How do you grip a surface that is greasy and charged at once? This site, on a transcriptional regulator from Bacillales, mixes leucines and a tyrosine with several acidic side chains and a lysine, spread over helices and short loops. Covering hydrocarbon pays, but burying a charge without a partner costs.

The target sequence: MTRQELQKLLTKKRTNLGYTHQEIADLLGTGITRQYYGMIEKGERRPSVNIAKKLGELLGINWTVFFE

The starting binder, a nanobody: QVQLQESGGGLVQAGGSLRLSCAASGSSAIIINMGWYRQAPGKEREFVAGINILGDAKYADSVKGRFTISRDNAKNTVYLQMNSLKPEDTAVYYCAVGLKPYAAERAFRQENMDYWGQGTQVTVSS

Structure prediction before any mutation:
């Protein structure tokens, strides 16, 4: 999956749930900033496996998409 | 509109155990936070335990080590396993759910819970 395809998927899933970058960051845990999540959503930063699994669970996607 | 149905309350002797359940139904919205609260006669309702959709749990100090919260996301159901019960655990126990992600320190404040159950009585005799 290309960076652009990943960004479109993540953005669509988050906005369909009605959450902001800050709300996602808050759920992901202490020390996760909305800027850090924003970089993940844009495909500019690869998350850790733990964060990827959390996002997959929350967004209803296969977490391995972050590592393809 | 979410409906919450608590079950599992009752009368138990000190040192005993009970397991509370609360099933949520009636909404397509994702339930992010689920929690248990309790109110003894003449006292304010207080937080007991909470768990978010990712399985992160938080407990009131008075129940740590004795109570365990868990959830089944497929069933939209939260559980409270209560062990080593004491007479001071006697209260009406309420299930509550929140639909918004909050940081852990705010997630289970009562004002951040969107729907509340009718409560189930737990009575611990000495």
């Amino acid at each position: 999956m290309t960076r652009q395809e990943l960004q479109k998927l993540l953005t669509k899933k988050r906005t369909n749930l009605g959450y902001t970058h800050q709300e996602i960051a808050d759920l992901l845990g202490t020390g996760i900033t909305r800027q850090y999540y924003g970089m993940i959503e844009k495909g500019e930063r690869r998350p850790s496996v733990n964060i990827a699994k959390k996002l997959g669970e929350l967004l209803g996607i296969n977490w391995t998409v972050f590592f393809e | 509109q979410v409906q919450l149905q608590e079950s599992g309350g009752g009368l138990v002797q000190a040192g005993g155990s009970l397991r509370l359940s609360c099933a949520a139904s009636g909404s397509s919205a994702i339930i992010i936070n689920m929690g248990w609260y309790r109110q003894a006669p003449g006292k304010e309702r207080e937080f007991v335990a909470g768990i978010n959709i990712l399985g992160d749990a938080k407990y009131a100090d008075s129940v740590k080590g004795r109570f365990t919260i868990s959830r089944d996301n497929a069933k939209n159901t939260v559980y409270l396993q209560m062990n080593s019960l004491k007479p001071e655990d006697t209260a009406v126990y309420y299930c509550a759910v929140g639909l918004k992600p909050y940081a852990a320190e705010r997630a289970f404040r009562q004002e951040n819970m969107d729907y509340w159950g009718q409560g189930t009585q737990v009575t611990v005799s000495s």

All structures and binding outcomes here are predictions, with no affinity measurements behind them. Numbering runs sequentially along each chain and follows no antibody scheme. Every mutation is in the nanobody and is made on the template, meaning the best design so far. The first template has no reliable docked pose.

## Mutant 1: P101A

P101 sits in CDR3, with no assignable contacts yet. The P101A variant is the weaker predicted binder. It doesn't dock reliably either, so contacts can't tell us why.

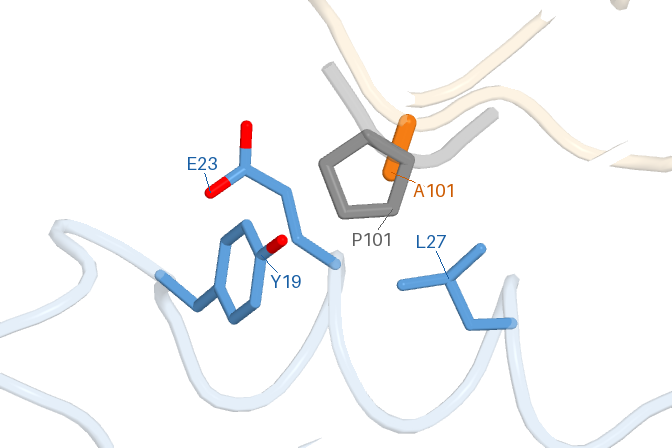
P101A near target Y19, E23 and L27, with old side chains gray, new ones orange and target residues blue. Each close-up shows one of several predicted models, with close polar atoms joined by dashes; only those that persist from model to model count as bonds in the text.

## Mutant 2: N52F

This swaps a small CDR2 amide, its partners unknown, for an aromatic ring. In silico, N52F should lower affinity. There is still no trustworthy pose to explain the drop.

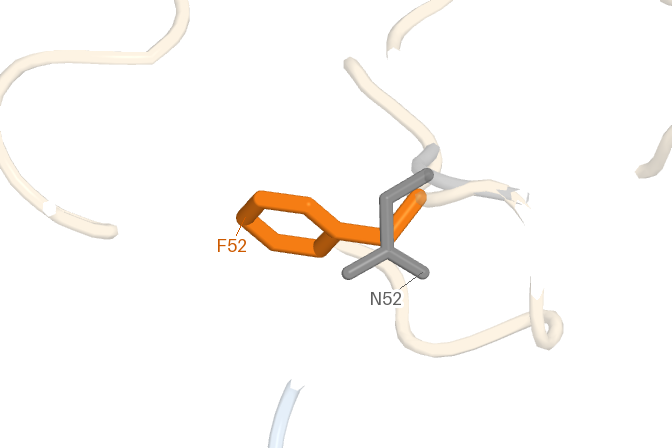
N52F, with the old binder overlaid on the new pose and no target residue close enough to draw.

## Mutant 3: L54N, D56Y

Neither CDR2 residue has defined contacts at this stage. The predicted outcome of L54N with D56Y is a loss. Docking stays uncertain, and neither mutation can be singled out.

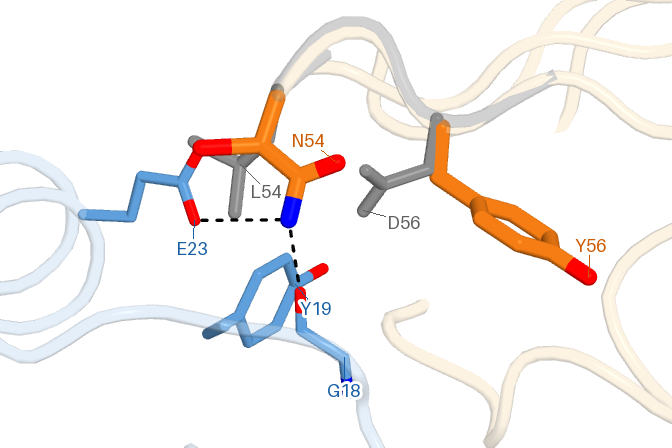
L54N and D56Y near target G18, Y19 and E23, with the old binder overlaid on the new pose.

## Mutant 4: P101T

The same unplaced CDR3 proline becomes threonine. So here's the deal with P101T: it is expected to bind worse. Again no pose emerges, though both replacements remove a ring that may be stiffening the loop.

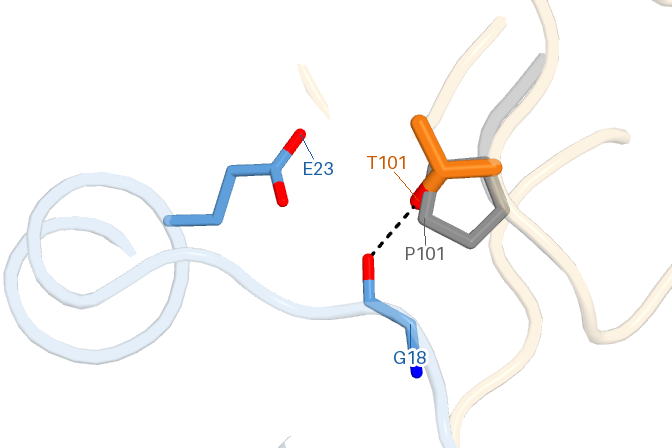
P101T near target G18 and E23, with the old binder overlaid on the new pose.

## Mutant 5: G55Y, A57T, Y102R

G55 and A57 in CDR2 and Y102 in CDR3 have no established partners. This triple variant is the stronger predicted binder and becomes the template.

Now there is a credible pose. Y55 grazes target E57, R102 grazes target D26, and T57 makes no consistent contact. Arginine may suit the acidic surroundings, but such light touches explain little, and the three mutations share the credit.

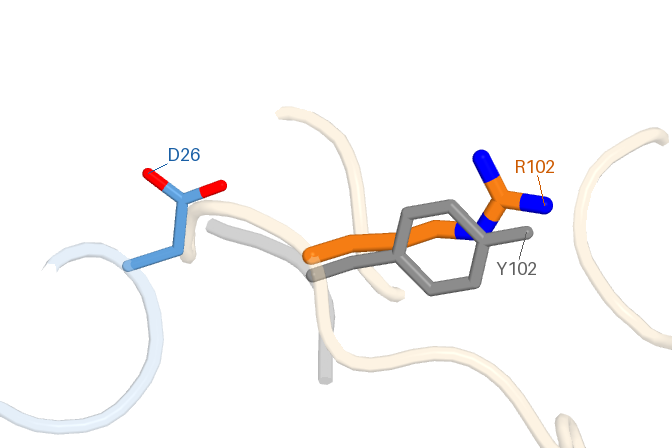
Y102R beside target D26.

## Mutant 6: I30L

I30 in CDR1 rests against target L17. In silico, I30L should raise affinity, so it is carried forward. L30 has the same partner, which leaves the gain unexplained, although moving the side chain's branch point might ease the fit.

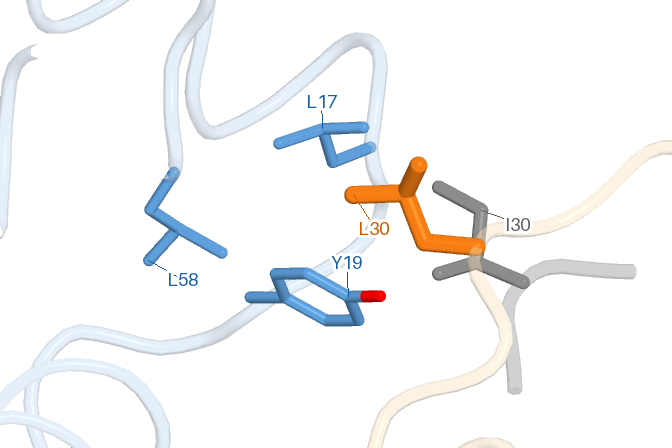
I30L with target L17, Y19 and L58.

## Mutant 7: K100E, R102S

In CDR3, K100 brushes target E23 and R102 brushes target D26. The modelled outcome of K100E with R102S is a loss. E100 has no stable partner, while S102 stays marginally in touch with D26. Removing two positive charges and adding a negative one probably sits badly with this acidic patch.

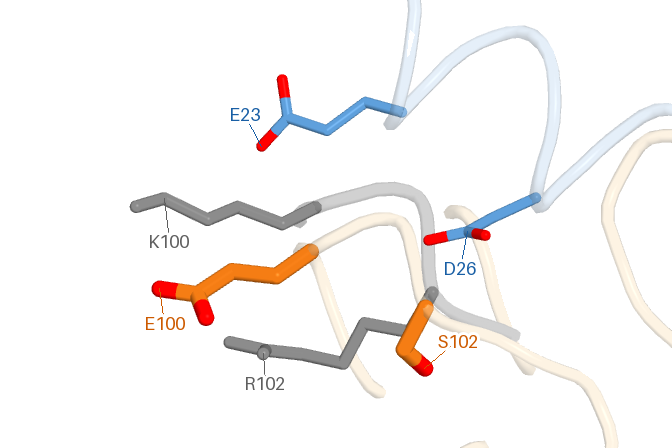
R102S and K100E with target E23 and D26.

## Mutant 8: L30F, I53R

L30 lies against target L17, and I53 in CDR2 just reaches target L27 and L58. This pair is predicted to bind worse.

Yet the new contacts look attractive. F30 covers target L17, L58, L59 and G60. R53 lies along target E57, forming a salt bridge and a hydrogen bond to its backbone, and framework N73 also hydrogen-bonds to E57. However, binder I32 loses target L27. Perhaps the bulkier residues disturb the central packing; extra contacts are no guarantee of a better fit.

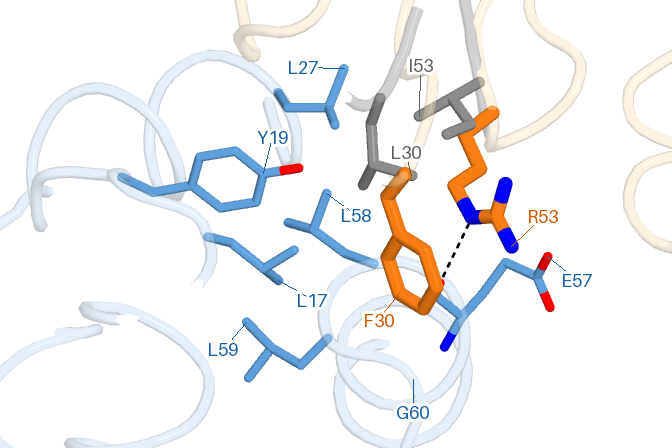
L30F and I53R with target L17, Y19, L27, E57, L58, L59 and G60.

## Mutant 9: I53K, L99M, P101V

I53 skims target L27 and L58, L99 in CDR3 skims target Y19, and P101 nestles against target Y19, E23 and L27. The triple variant is a far weaker predicted binder. The pose dissolves. Losing the well-seated proline is one suspect, and putting a lysine beside two leucines is another.

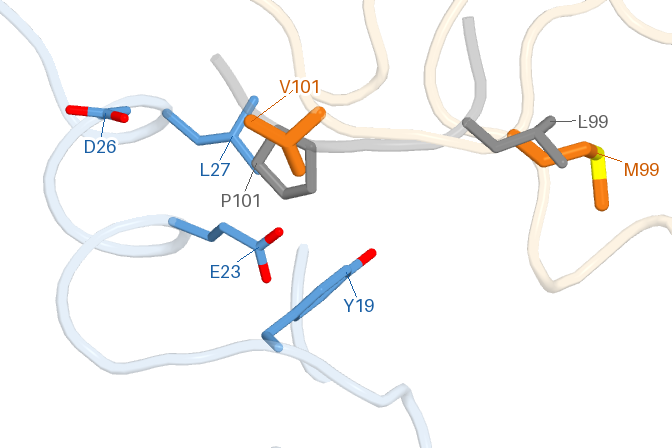
P101V and L99M with target Y19, E23, D26 and L27.

## Mutant 10: L54Q, P101V

Binder L54 sits against target L27, K54 and E57, while P101 covers target Y19, E23 and L27. In silico, L54Q with P101V should lower affinity sharply. No dependable pose remains. Both original residues meet target L27, so the pair plausibly undermines one hydrophobic patch from two sides.

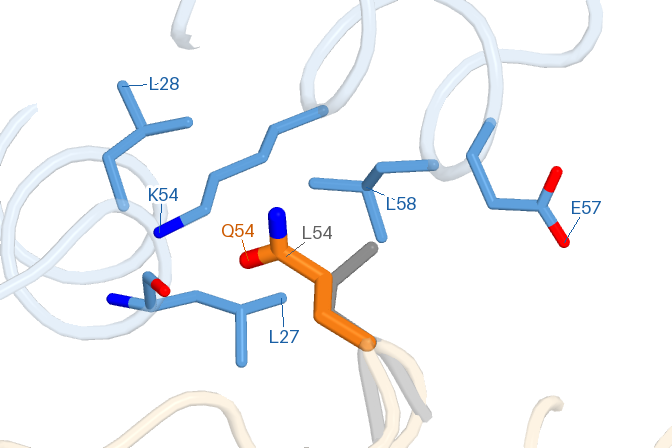
L54Q, overlaid on the earlier design's pose, with target L27, L28, K54, E57 and L58.

## Mutant 11: L54M, R102A

L54 again starts against target L27, K54 and E57, with R102 at the fringe of target D26. The predicted outcome is a large loss. M54 keeps L27 and K54 but lets go of E57, and A102 still grazes D26. That is little change for such a drop. Methionine's flexibility or the missing positive charge could be responsible.

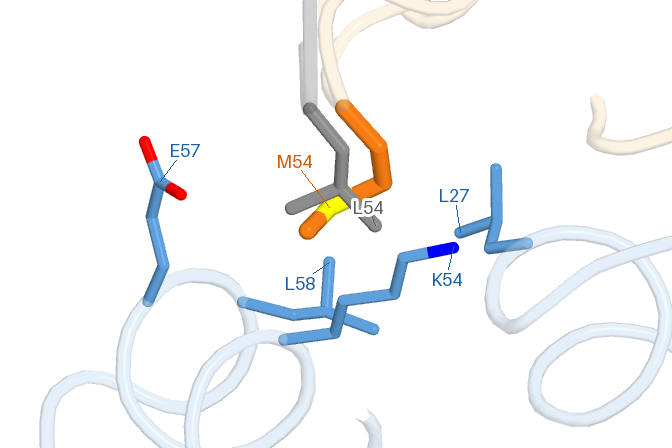
L54M with target L27, K54, E57 and L58.

## Mutant 12: A104N

A104 in CDR3 has no lasting contact with the target. Here's the deal with A104N: it should bind about the same, so the template stays. N104 finds no partner either, consistent with a position outside the interface.

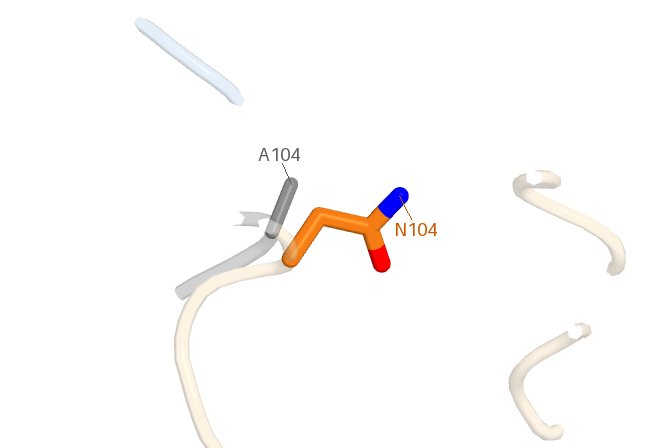
A104N, with no target residue close enough to draw.

## Mutant 13: A103P

A103 in CDR3 leans on target D26. The A103P variant is predicted to be neither stronger nor weaker, and is not kept. P103 leans on D26 too, suggesting that either compact residue will do.

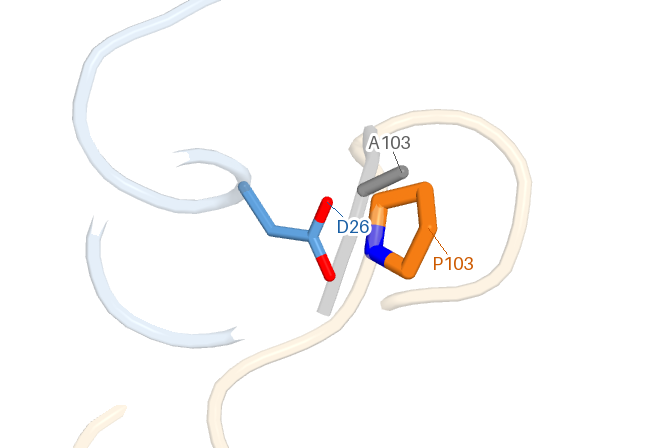
A103P beside target D26.

## Mutant 14: L30V, P101F

L30 contacts target L17, and P101 contacts target Y19, E23 and L27. In silico, L30V with P101F should cut affinity severely. The complex no longer has a reliable pose. Phenylalanine may be too large for the proline's spot, though the shorter V30 could contribute.

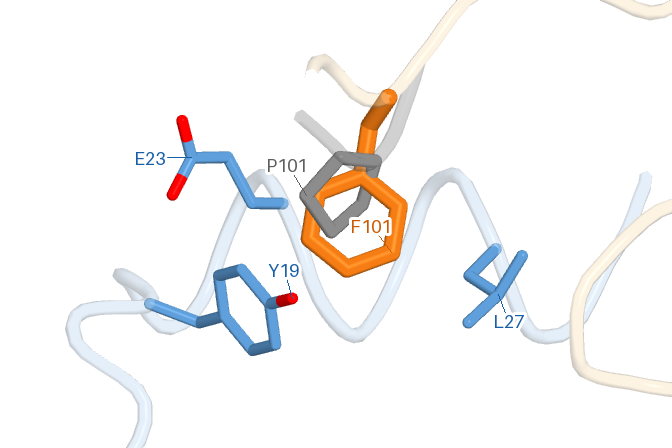
P101F with target Y19, E23 and L27.

## Mutant 15: L30I, I32V

In CDR1, L30 touches target L17, and I32 touches target Y19 and L27. The predicted outcome of L30I with I32V is an improvement, and this becomes the template.

I30 reaches target L17 and L59, while V32 keeps only L27. Elsewhere, binder I53 settles on target L58, N73 hydrogen-bonds to target E57, and K100 hydrogen-bonds to the backbone of target G18, although binder L54 slips off E57. This design differs from mutant 5 only by I32V, which points to valine as the useful change. One less methyl group may let the neighboring loops seat better.

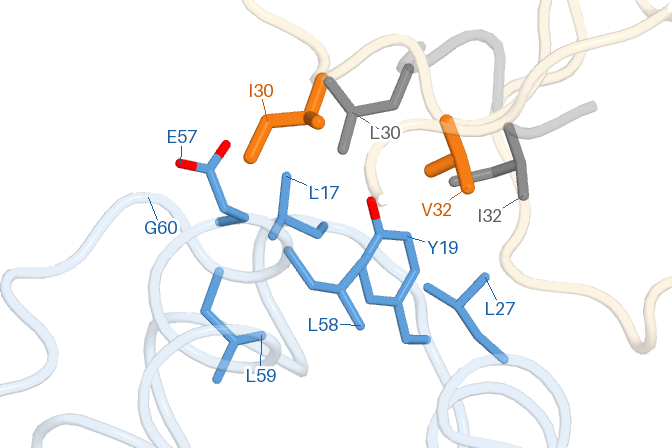
L30I and I32V with target L17, Y19, L27, E57, L58, L59 and G60.

## Mutant 16: R106Y

R106 in CDR3 forms a salt bridge with target D26. The R106Y variant is expected to bind worse.

Y106 makes no persistent contact. Binder L54 picks up target E57 and L58, but N52 loses target L27, I53 loses L58, and N73 loses its hydrogen bond. The salt bridge likely helps hold the whole interface in register.

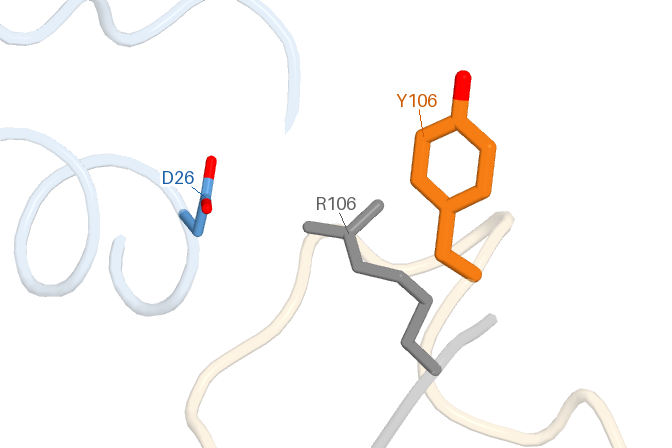
R106Y beside target D26.

## Mutant 17: K100Y, R106Q

K100 bonds to the backbone of target G18 and forms a salt bridge with target E23, while R106 pairs with target D26. This double variant is a much weaker predicted binder.

Neither replacement holds on to the target, and the pose shifts. Binder L54 gains target E57 and L58, and binder D56 pairs with target K54, but I30, N52 and I53 lose their grip on target L17, L27 and L58 respectively. The two positive charges appear to work as anchors.

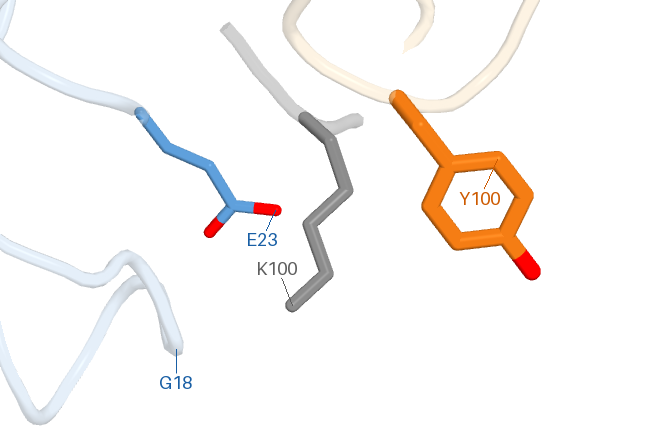
K100Y with target G18 and E23.

## Mutant 18: I30R

I30 sits against target L17 and L59. In silico, I30R should raise affinity, and it joins the template.

R30 gives up L59 but keeps L17 and hydrogen-bonds to the backbone of target E57 and L58. Arginine's hydrocarbon stem can presumably do the packing, while its tip satisfies carbonyls near the helix end, something isoleucine cannot do.

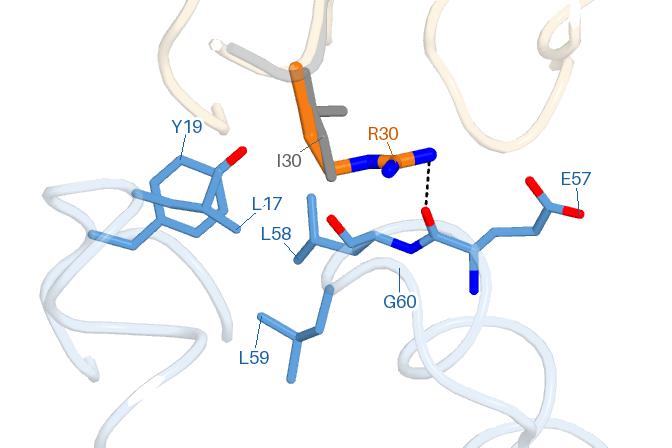
I30R with target L17, Y19, E57, L58, L59 and G60.

## Mutant 19: P101D

P101 now fits among target Y19, E23, L27 and L58. The computed outcome of P101D is a large loss, and reliable docking disappears. Aspartate would put a negative charge in a mostly hydrophobic spot beside E23. Since alanine and threonine also fare worse on the starting design, proline's shape and rigidity probably matter too.

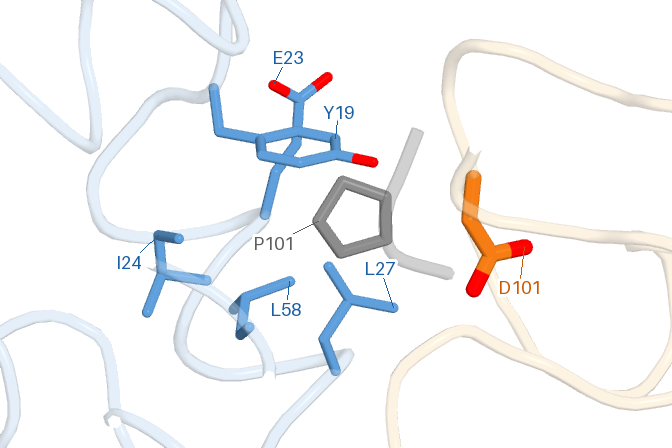
P101D with target Y19, E23, I24, L27 and L58.

## What this target wants

The best design is mutant 18, carrying I30R, I32V, G55Y, A57T and Y102R. It has a confidently modelled interface and is predicted to bind far better than the start.

Its sequence: QVQLQESGGGLVQAGGSLRLSCAASGSSARIVNMGWYRQAPGKEREFVAGINILYDTKYADSVKGRFTISRDNAKNTVYLQMNSLKPEDTAVYYCAVGLKPRAAERAFRQENMDYWGQGTQVTVSS

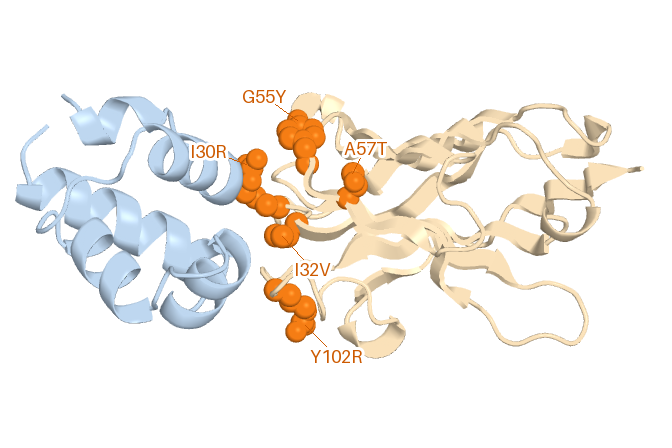
The final complex, with the target pale blue, the binder pale orange and side chains that differ from the start as orange spheres.

The predictions favor a snug, mostly hydrophobic center. Binder P101 fits against target Y19, E23, L27 and L58, and every mutant that replaces it fares worse. In CDR2, N52 meets target L27, I53 meets L58, and L54 meets L27, K54 and E57. Branched hydrocarbons look safest at binder 53 and 54, though those were only changed alongside other positions, and the smaller valine is preferred to isoleucine at 32.

Around that center, the models favor long, positive side chains with specific partners: K100 for target E23 and the G18 backbone, R106 for D26, and R30 for L17 and the E57 and L58 backbone. Framework N73 adds a hydrogen bond to target E57. Binder positions 103 and 104 tolerate the swaps tried. The predictions argue against stripping positive charge from CDR3, adding acids there, or putting bulk or charge into the hydrophobic center.